# Fitting a nanobody to a Nitratiruptor nucleotidyltransferase

How do you grip a surface where acids, lysines and oily side chains lie side by side? A binder has to cover the nonpolar patches while offering something to the charged groups it takes out of water. That is the problem at this largely helical site on a nucleotidyltransferase from an unclassified Nitratiruptor. Every structure and binding outcome here is computed, with nothing measured in an assay.

The target sequence: MLAKRLKHYFYEADIHIGKIQRAKKVLKEVMPLKSLKLEEKYLDKLDILAFRFAKLQDLLGEKIFRNILEYSGYPVDGKRFVEILAELEKEKFLDVDSWIELRKYRNFLAHEYPHEEELRIEAINFIFENSDYLTEITKKLEKYYHEIESSGN

The starting nanobody: QVQLQESGGGLVQAGGSLRLSCAASGNTDDIVASGWYRQAPGKEREFVASITRYGTTYYADSVKGRFTISRDNAKNTVYLQMNSLKPEDTAVYYCAVAEFSGKLGRYEFDYWGQGTQVTVSS

Computed backbone of the complex, before any changes:
Amino acid sequence: MLAKRLKHYFYEADIHIGKIQRAKKVLKEVMPLKSLKLEEKYLDKLDILAFRFAKLQDLLGEKIFRNILEYSGYPVDGKRFVEILAELEKEKFLDVDSWIELRKYRNFLAHEYPHEEELRIEAINFIFENSDYLTEITKKLEKYYHEIESSGN
Amino acid sequence: QVQLQESGGGLVQAGGSLRLSCAASGNTDDIVASGWYRQAPGKEREFVASITRYGTTYYADSVKGRFTISRDNAKNTVYLQMNSLKPEDTAVYYCAVAEFSGKLGRYEFDYWGQGTQVTVSS
Repeated sequence: MLAKRLKHYFYEADIHIGKIQRAKKVLKEVMPLKSLKLEEKYLDKLDILAFRFAKLQDLLGEKIFRNILEYSGYPVDGKRFVEILAELEKEKFLDVDSWIELRKYRNFLAHEYPHEEELRIEAINFIFENSDYLTEITKKLEKYYHEIESSGN
Repeated sequence: QVQLQESGGGLVQAGGSLRLSCAASGNTDDIVASGWYRQAPGKEREFVASITRYGTTYYADSVKGRFTISRDNAKNTVYLQMNSLKPEDTAVYYCAVAEFSGKLGRYEFDYWGQGTQVTVSS
């Protein structure tokens, strides 16, 4: 049950990572952004980058983090999200402040800031430069998942 | 313990090109970024370029458009293609690599090569 769920989550995460990386290959031609006056092909890739980055971060935070700790034997019942992050930091999978900072920039791409073109451009540039952080966290957790499988089952 | 070996330096006329290589050996599994720094006589070491394990690149303003960093994952090797070289590019070029720290932002490079001399004559 838990192992099959995690296998599915990592498969989904790898799809998001692939989409992010392909979008970034095209977008590097116009990075760092100075304006949003771009050819449609680049605007489409910006949309893909923002969407898939958000999906990957949500998949990690809402599904993978709690489930991988439970799979490792950590008692997750009743734990708040900040406690889940702290345990992952203790295990050296991430830095809590870094995770929170990346989440703030993801939120700048939401519709809540339609009048702030400079902030949106800053968030896009930040996410383009730092999406590899999520990729590395995902790959380290996936490696950990396989280590648990090989030692326990 | 990561060991780095640079190659490809030398003497070249202004406007010419060189390609630097940096081969990494040892425990490379946790290397998430590789880069190049340079140091001219009497100056501090300065950043030139870096590339993450996943292909994201960064360049100093002074080299953008002239230098290209790339990597070959199968050979654990990072390259710096240097085009349109200027006398100001004369320096010892150092390869460096960073391990994953868990922190977002600029890498702290943990391992350094011995350096390779690049000399650009006018």

Residues are numbered sequentially along each chain, without an antibody numbering scheme. All three of the nanobody's binding loops touch the target in the starting model. CDR1 meets target Glu136, CDR2 lies along the acidic stretch from Glu129 to Glu136, and CDR3 reaches from around Tyr133 to Asp95 and the helix beyond it. Each design makes one substitution in the best design so far.

## CDR3 beside target Asp95 and Tyr133

Following K103R, how does the binder compare with the starting design? It is predicted to bind far worse. Binder Lys103 rests against target Asp95, but with arginine the model cannot place the nanobody reliably. Both side chains are positive, so charge alone seems insufficient, and arginine's broad, flat tip may fit poorly.

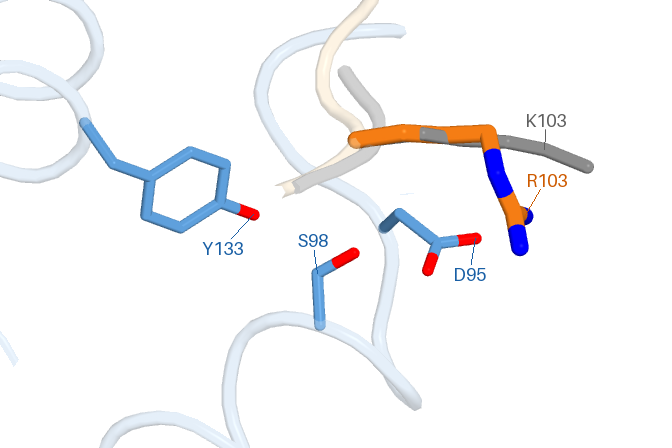
K103R beside target Asp95, Ser98 and Tyr133, with the old side chain gray, the new one orange and target residues blue. These views use one predicted model apiece and draw its polar contacts as dashes; some don't hold up in repeat predictions, and the text doesn't count them.

Does F100R reduce or improve the binder's hold? The predicted hold is greatly reduced. Binder Phe100 lies against target Tyr133, Glu136 and Lys140, and no dependable binding arrangement emerges once it becomes arginine. The likely cost is trading a nonpolar ring for a charge that prefers water and would sit near Lys140.

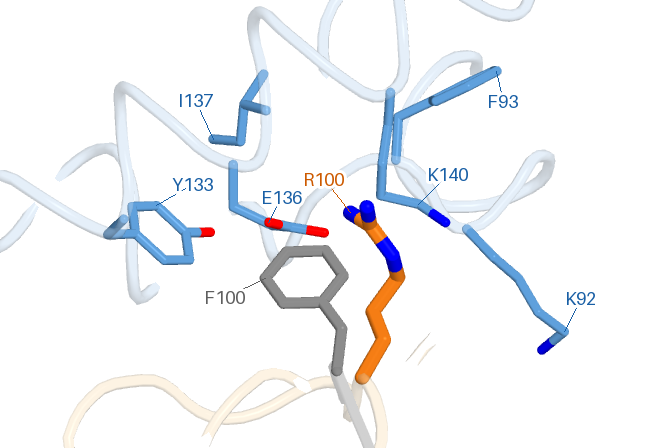
F100R laid onto the earlier design's pose, near target Lys92, Tyr133, Glu136 and Lys140.

## The CDR2 threonines and target Asp132

Is T52N likely to help or hurt the interaction? It is expected to hurt badly. Binder Thr52 sits against target Asp132 and hydrogen bonds to it, whereas the asparagine variant has no convincing docked position. Asparagine can donate hydrogen bonds too, but its donor lies farther from the backbone, which may spoil the geometry.

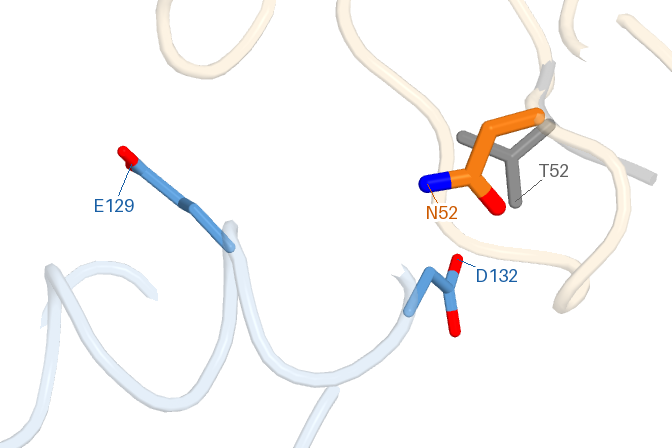
T52N superimposed on the earlier design's pose, with target Glu129 and Asp132.

Is the T56I variant a weaker or stronger partner? Weaker, the prediction says. Binder Thr56 hydrogen bonds to target Lys24 and Asp132, while isoleucine, lacking a hydroxyl, simply leans on Lys24 and Lys28. Hydrogen bonds from binder Thr52 to target Asp132 and from binder Tyr58 to the target's Glu129 backbone also vanish. Binder Tyr54 gains contact with target Gln21, but the new packing apparently cannot replace the polar network.

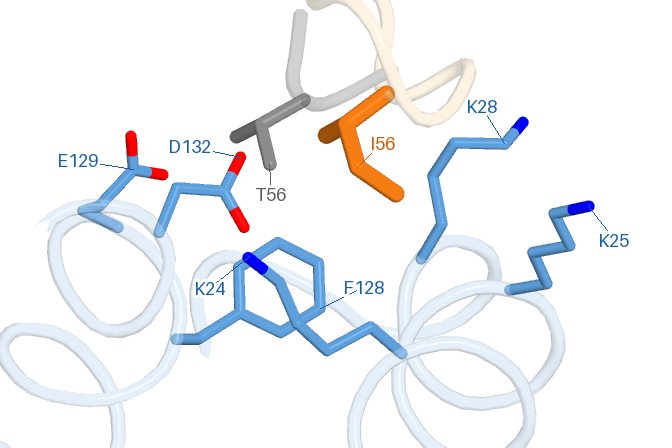
T56I among target Lys24, Lys28, Glu129 and Asp132.

## CDR3 along the target's Lys92 to Asp95 loop

With G102M, is binding tightened or loosened? Loosened sharply, in the model. The backbone of binder Gly102 hydrogen bonds to the backbone of target Asp95 and to Tyr133. With methionine, the nanobody's placement becomes uncertain. Such a close approach probably leaves little room for a side chain, or requires a bend that glycine makes most easily.

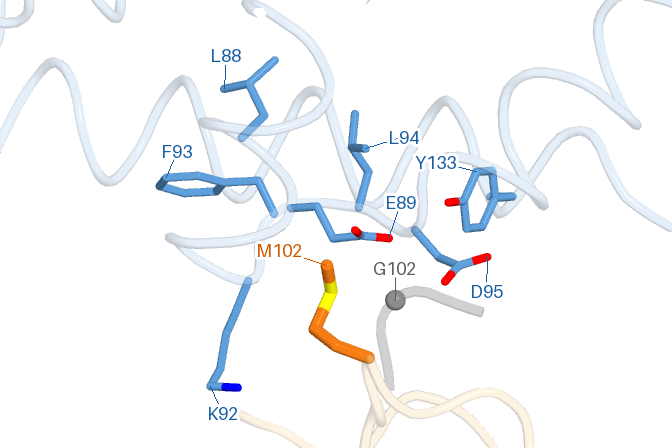
G102M laid onto the earlier design's pose, with target Lys92, Phe93, Leu94, Asp95 and Tyr133.

What is the net effect of F100W? A predicted gain in binding, making this the best design so far. Binder Trp100 keeps phenylalanine's contacts with target Tyr133, Glu136 and Lys140, reaches Ile137 as well, and hydrogen bonds to the backbone of Lys92. Tryptophan offers both a larger aromatic face and a ring NH, which plausibly suits a nonpolar patch edged by exposed backbone. The substitution is carried forward.

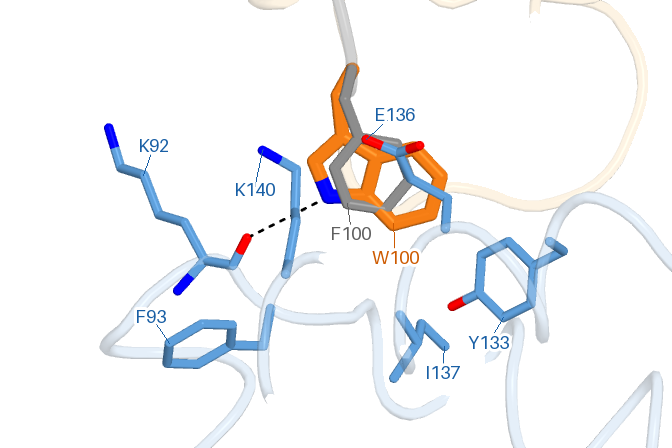
F100W among target Lys92, Tyr133, Glu136, Ile137 and Lys140.

## CDR2 and CDR1 on the charged helices

After Y54N, how does the binder compare with the best design so far? Its predicted binding is worse. Binder Tyr54 covers target Asp132, Thr135 and Glu136, hydrogen bonding to the last. Asparagine keeps that bond and adds one to Lys139, but its packing shrinks to Thr135. Binder Thr56 and Tyr58 also lose their respective bonds to target Lys24 and the Glu129 backbone. The new bond seems too little compensation.

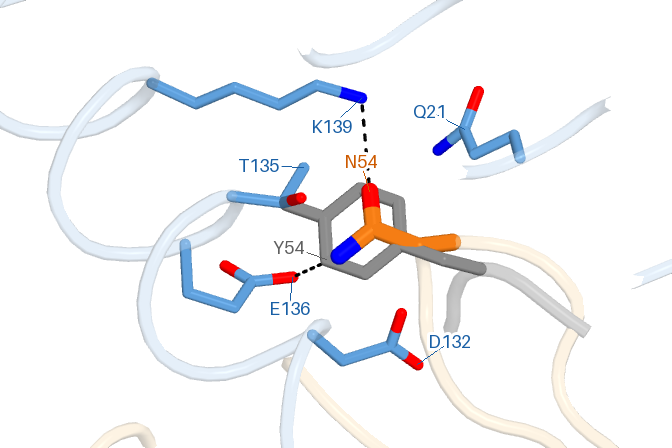
Y54N with target Asp132, Thr135, Glu136 and Lys139.

Does T56K change how well the binder holds on? Yes, the computed hold is much weaker. Binder Thr56 touches target Lys24 and bridges it to Asp132 through hydrogen bonds, while the lysine variant yields no trustworthy complex. Repulsion from Lys24 may contribute, but since neutral isoleucine also loses ground, the small hydroxyl itself probably matters.

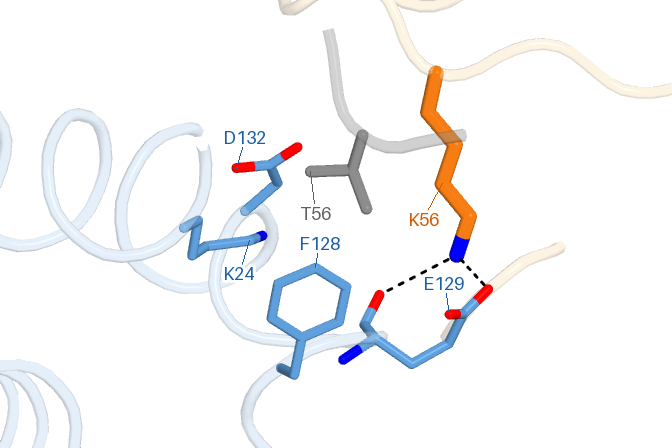
T56K near target Lys24, Phe128, Glu129 and Asp132.

Should V32K hurt or help the interaction? It is predicted to hurt severely. Binder Val32, in CDR1, nestles against target Glu136. Lysine could in principle pair with that acid, yet the model finds no clear way to dock the variant. A long, charged chain may not fit where compact valine does.

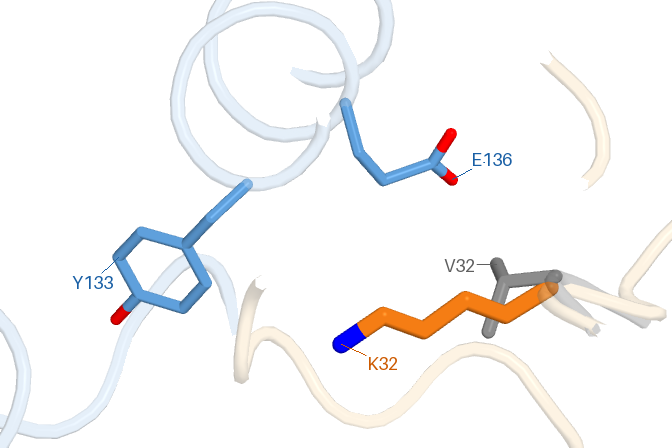
V32K superimposed on the earlier design's pose, beside target Tyr133 and Glu136.

## The middle of CDR3

Does G105R make a weaker or stronger partner? A stronger one, by prediction, and it joins F100W in the best design so far. Binder Gly105 only grazes target Asn130, and the arginine makes no consistent contact with the target. The contacts do not explain this gain.

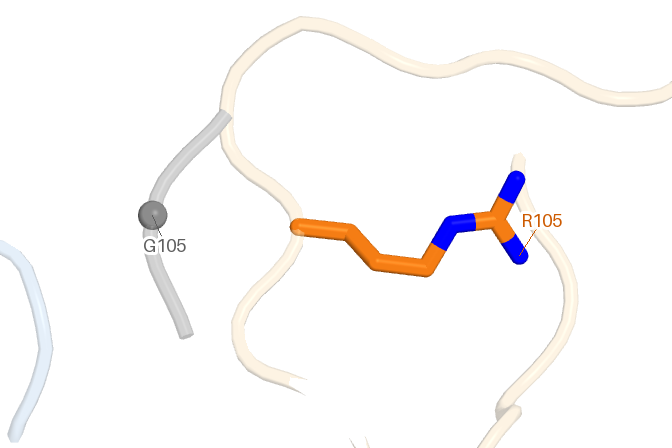
G105R with the old binder laid onto the new pose and no target residue close enough to draw.

Does G102Y tighten or loosen binding? It loosens predicted binding drastically. Where binder Gly102 makes backbone hydrogen bonds with target Asp95 and Tyr133, tyrosine leaves the model unsure of the whole arrangement. A flexible chain and an aromatic ring now fare alike here, supporting the idea that this spot needs glycine's small size or backbone freedom.

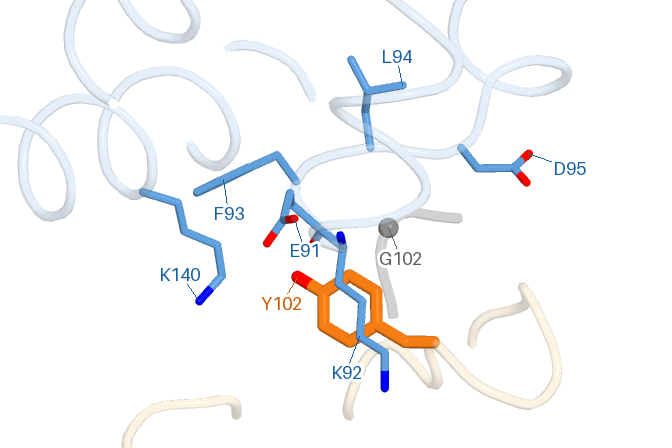
G102Y laid onto the earlier design's pose, with target Lys92, Phe93, Leu94 and Asp95.

What does K103S do to binding overall? The model gives a large net loss. Binder Lys103 lies against target Asp95, whereas serine merely brushes Asp95, Ser98 and Tyr133. Binder Tyr54 also loses a contact with target Lys139 that it makes in the best design so far. Taken with the arginine result, this suggests that lysine's reach, slim shape and charge work together.

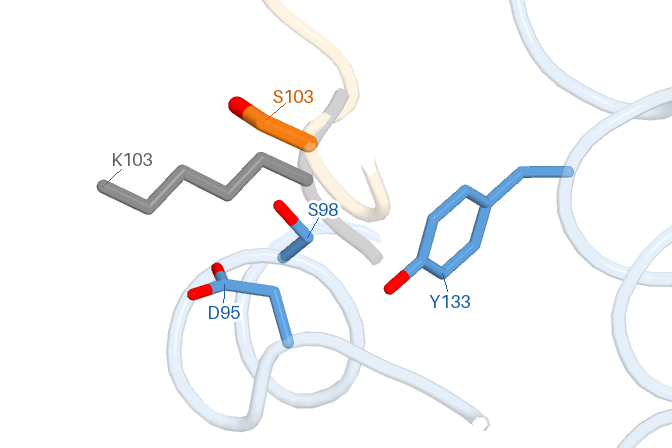
K103S beside target Asp95, Ser98 and Tyr133.

## CDR2 from target Asp132 to Lys139

Following T52D, how does the binder measure up against the best design so far? It is predicted to bind far worse. The hydrogen bond from binder Thr52 to target Asp132 gives way to two negative charges close together, and binder Thr56 loses its bond to target Lys24. Repulsion is a likely factor, though neutral asparagine's poor showing implies that threonine's shape counts too.

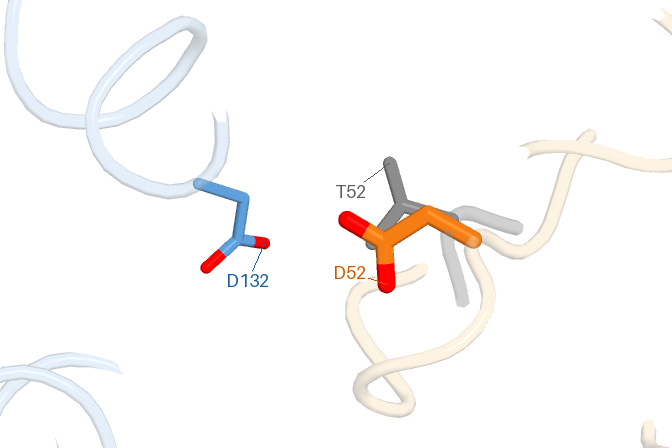
T52D next to target Asp132.

Is the hold firmer or reduced with Y54S? Greatly reduced, according to the model. Binder Tyr54 now spans target Asp132, Thr135, Glu136 and Lys139. Serine gives up that packing and the hydrogen bond to Glu136, bonding to Asp132 instead. Binder Thr56 loses its link to target Lys24, and a new salt bridge between binder Asp29 and target Lys143 apparently cannot make up the difference.

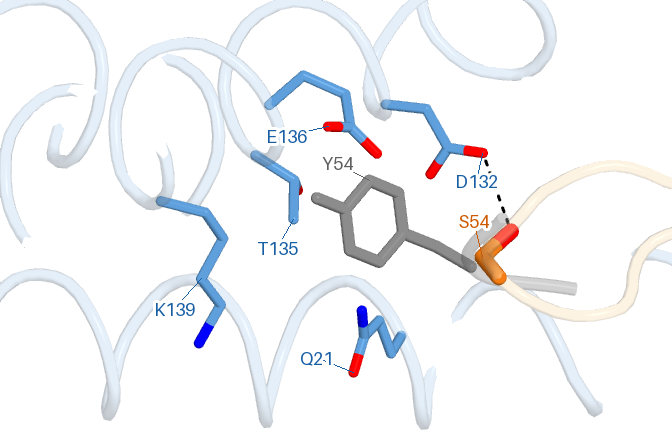
Y54S with target Asp132, Thr135, Glu136 and Lys139.

Is Y54V likely to help or harm the interaction? The prediction is serious harm. Valine retains tyrosine's contact with target Asp132 and Thr135 but drops Glu136 and Lys139, and binder Thr56 again loses its bond to target Lys24. A short nonpolar side chain, unable to hydrogen bond, seems to do only part of tyrosine's job.

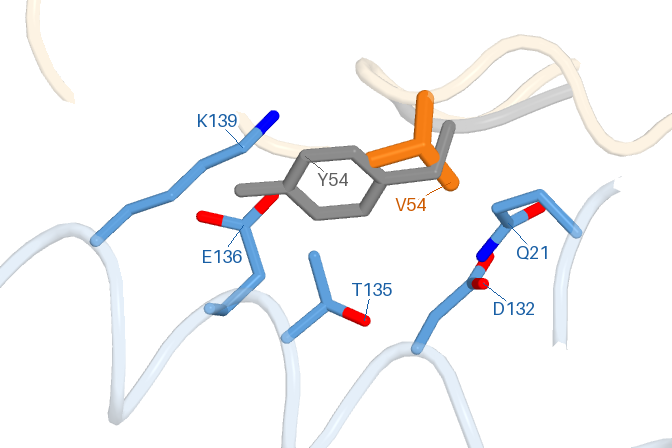
Y54V among target Asp132, Thr135, Glu136 and Lys139.

## CDR3 between target Ser98 and Tyr133

Is the L104I variant a weaker or stronger partner? Apparently neither: predicted binding is about the same, and leucine stays. Isoleucine preserves binder Leu104's backbone hydrogen bond to target Ser98 and its packing against Ser98, Leu102 and Tyr133, while losing Glu101 and Asn130. The retained contacts may be the ones that matter most.

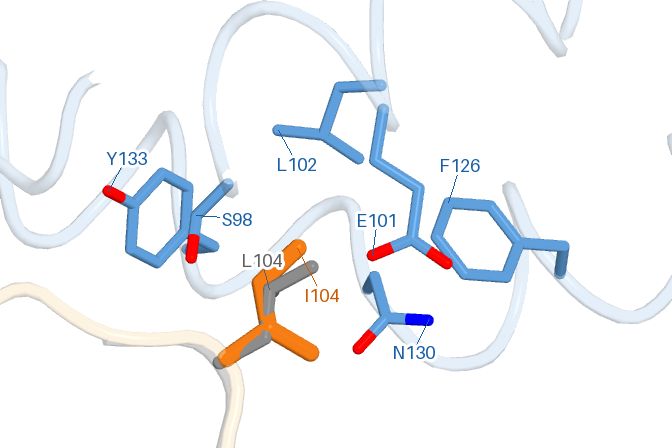
L104I among target Ser98, Glu101, Leu102, Asn130 and Tyr133.

## CDR2 at target Glu136

With Y54Q, is binding tightened or loosened? Loosened, as modelled. Glutamine keeps tyrosine's hydrogen bond to target Glu136 and its packing against Asp132 and Thr135, but no longer lies against Glu136 or Lys139. Binder Arg53 also ends up near the like charge of target Lys140. Glutamine and asparagine both preserve the Glu136 bond and suffer less than serine or valine, suggesting that the bond and the ring each contribute.

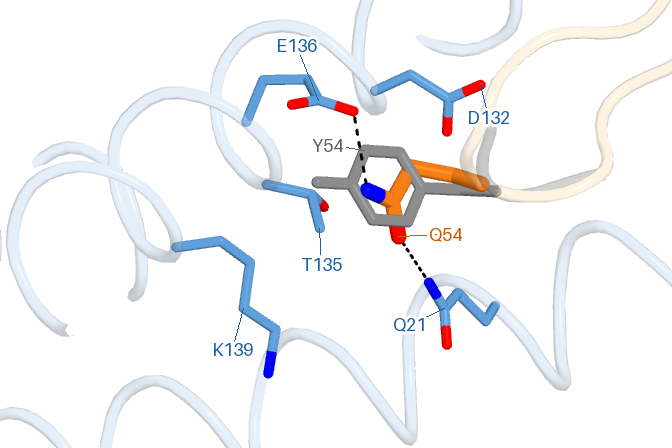
Y54Q with target Asp132, Thr135, Glu136 and Lys139.

## The interface as a whole

The best design overall is F100W/G105R: QVQLQESGGGLVQAGGSLRLSCAASGNTDDIVASGWYRQAPGKEREFVASITRYGTTYYADSVKGRFTISRDNAKNTVYLQMNSLKPEDTAVYYCAVAEWSGKLRRYEFDYWGQGTQVTVSS

It is predicted to bind far better than the starting nanobody, with moderate confidence in the modelled interface.

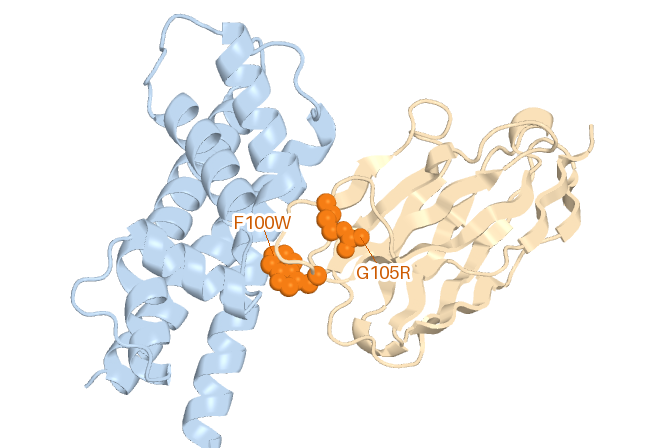
The final complex, with the target pale blue, the binder pale orange and the F100W/G105R side chains as orange spheres.

What does this target want from a binder? In CDR3, the predictions favor tryptophan at 100, covering the patch around target Tyr133 and Ile137 while bonding to the Lys92 backbone. They favor glycine at 102 for a close backbone approach, lysine at 103 against target Asp95, and leucine or isoleucine at 104. Arginine is preferred to glycine at 105, for reasons the contacts leave open.

In CDR2, they favor the small hydroxyl-bearing threonines at 52 and 56 around target Asp132, and a tyrosine at 54 that both covers the helix and bonds to target Glu136. In CDR1, compact valine is preferred to lysine at 32. The final model also has salt bridges from binder Arg53 to target Glu136 and from binder Asp30 to target Lys140, though no substitution tests either.

The predictions argue against bulk at binder position 102, an acid facing target Asp132, smaller side chains at 54, and giving up either threonine's hydroxyl. They also give no support to adding a positive charge merely because a target acid is near, as at binder positions 32, 56 and 100. On this charged surface, they favor side chains whose shape and hydrogen bonds fit the spot.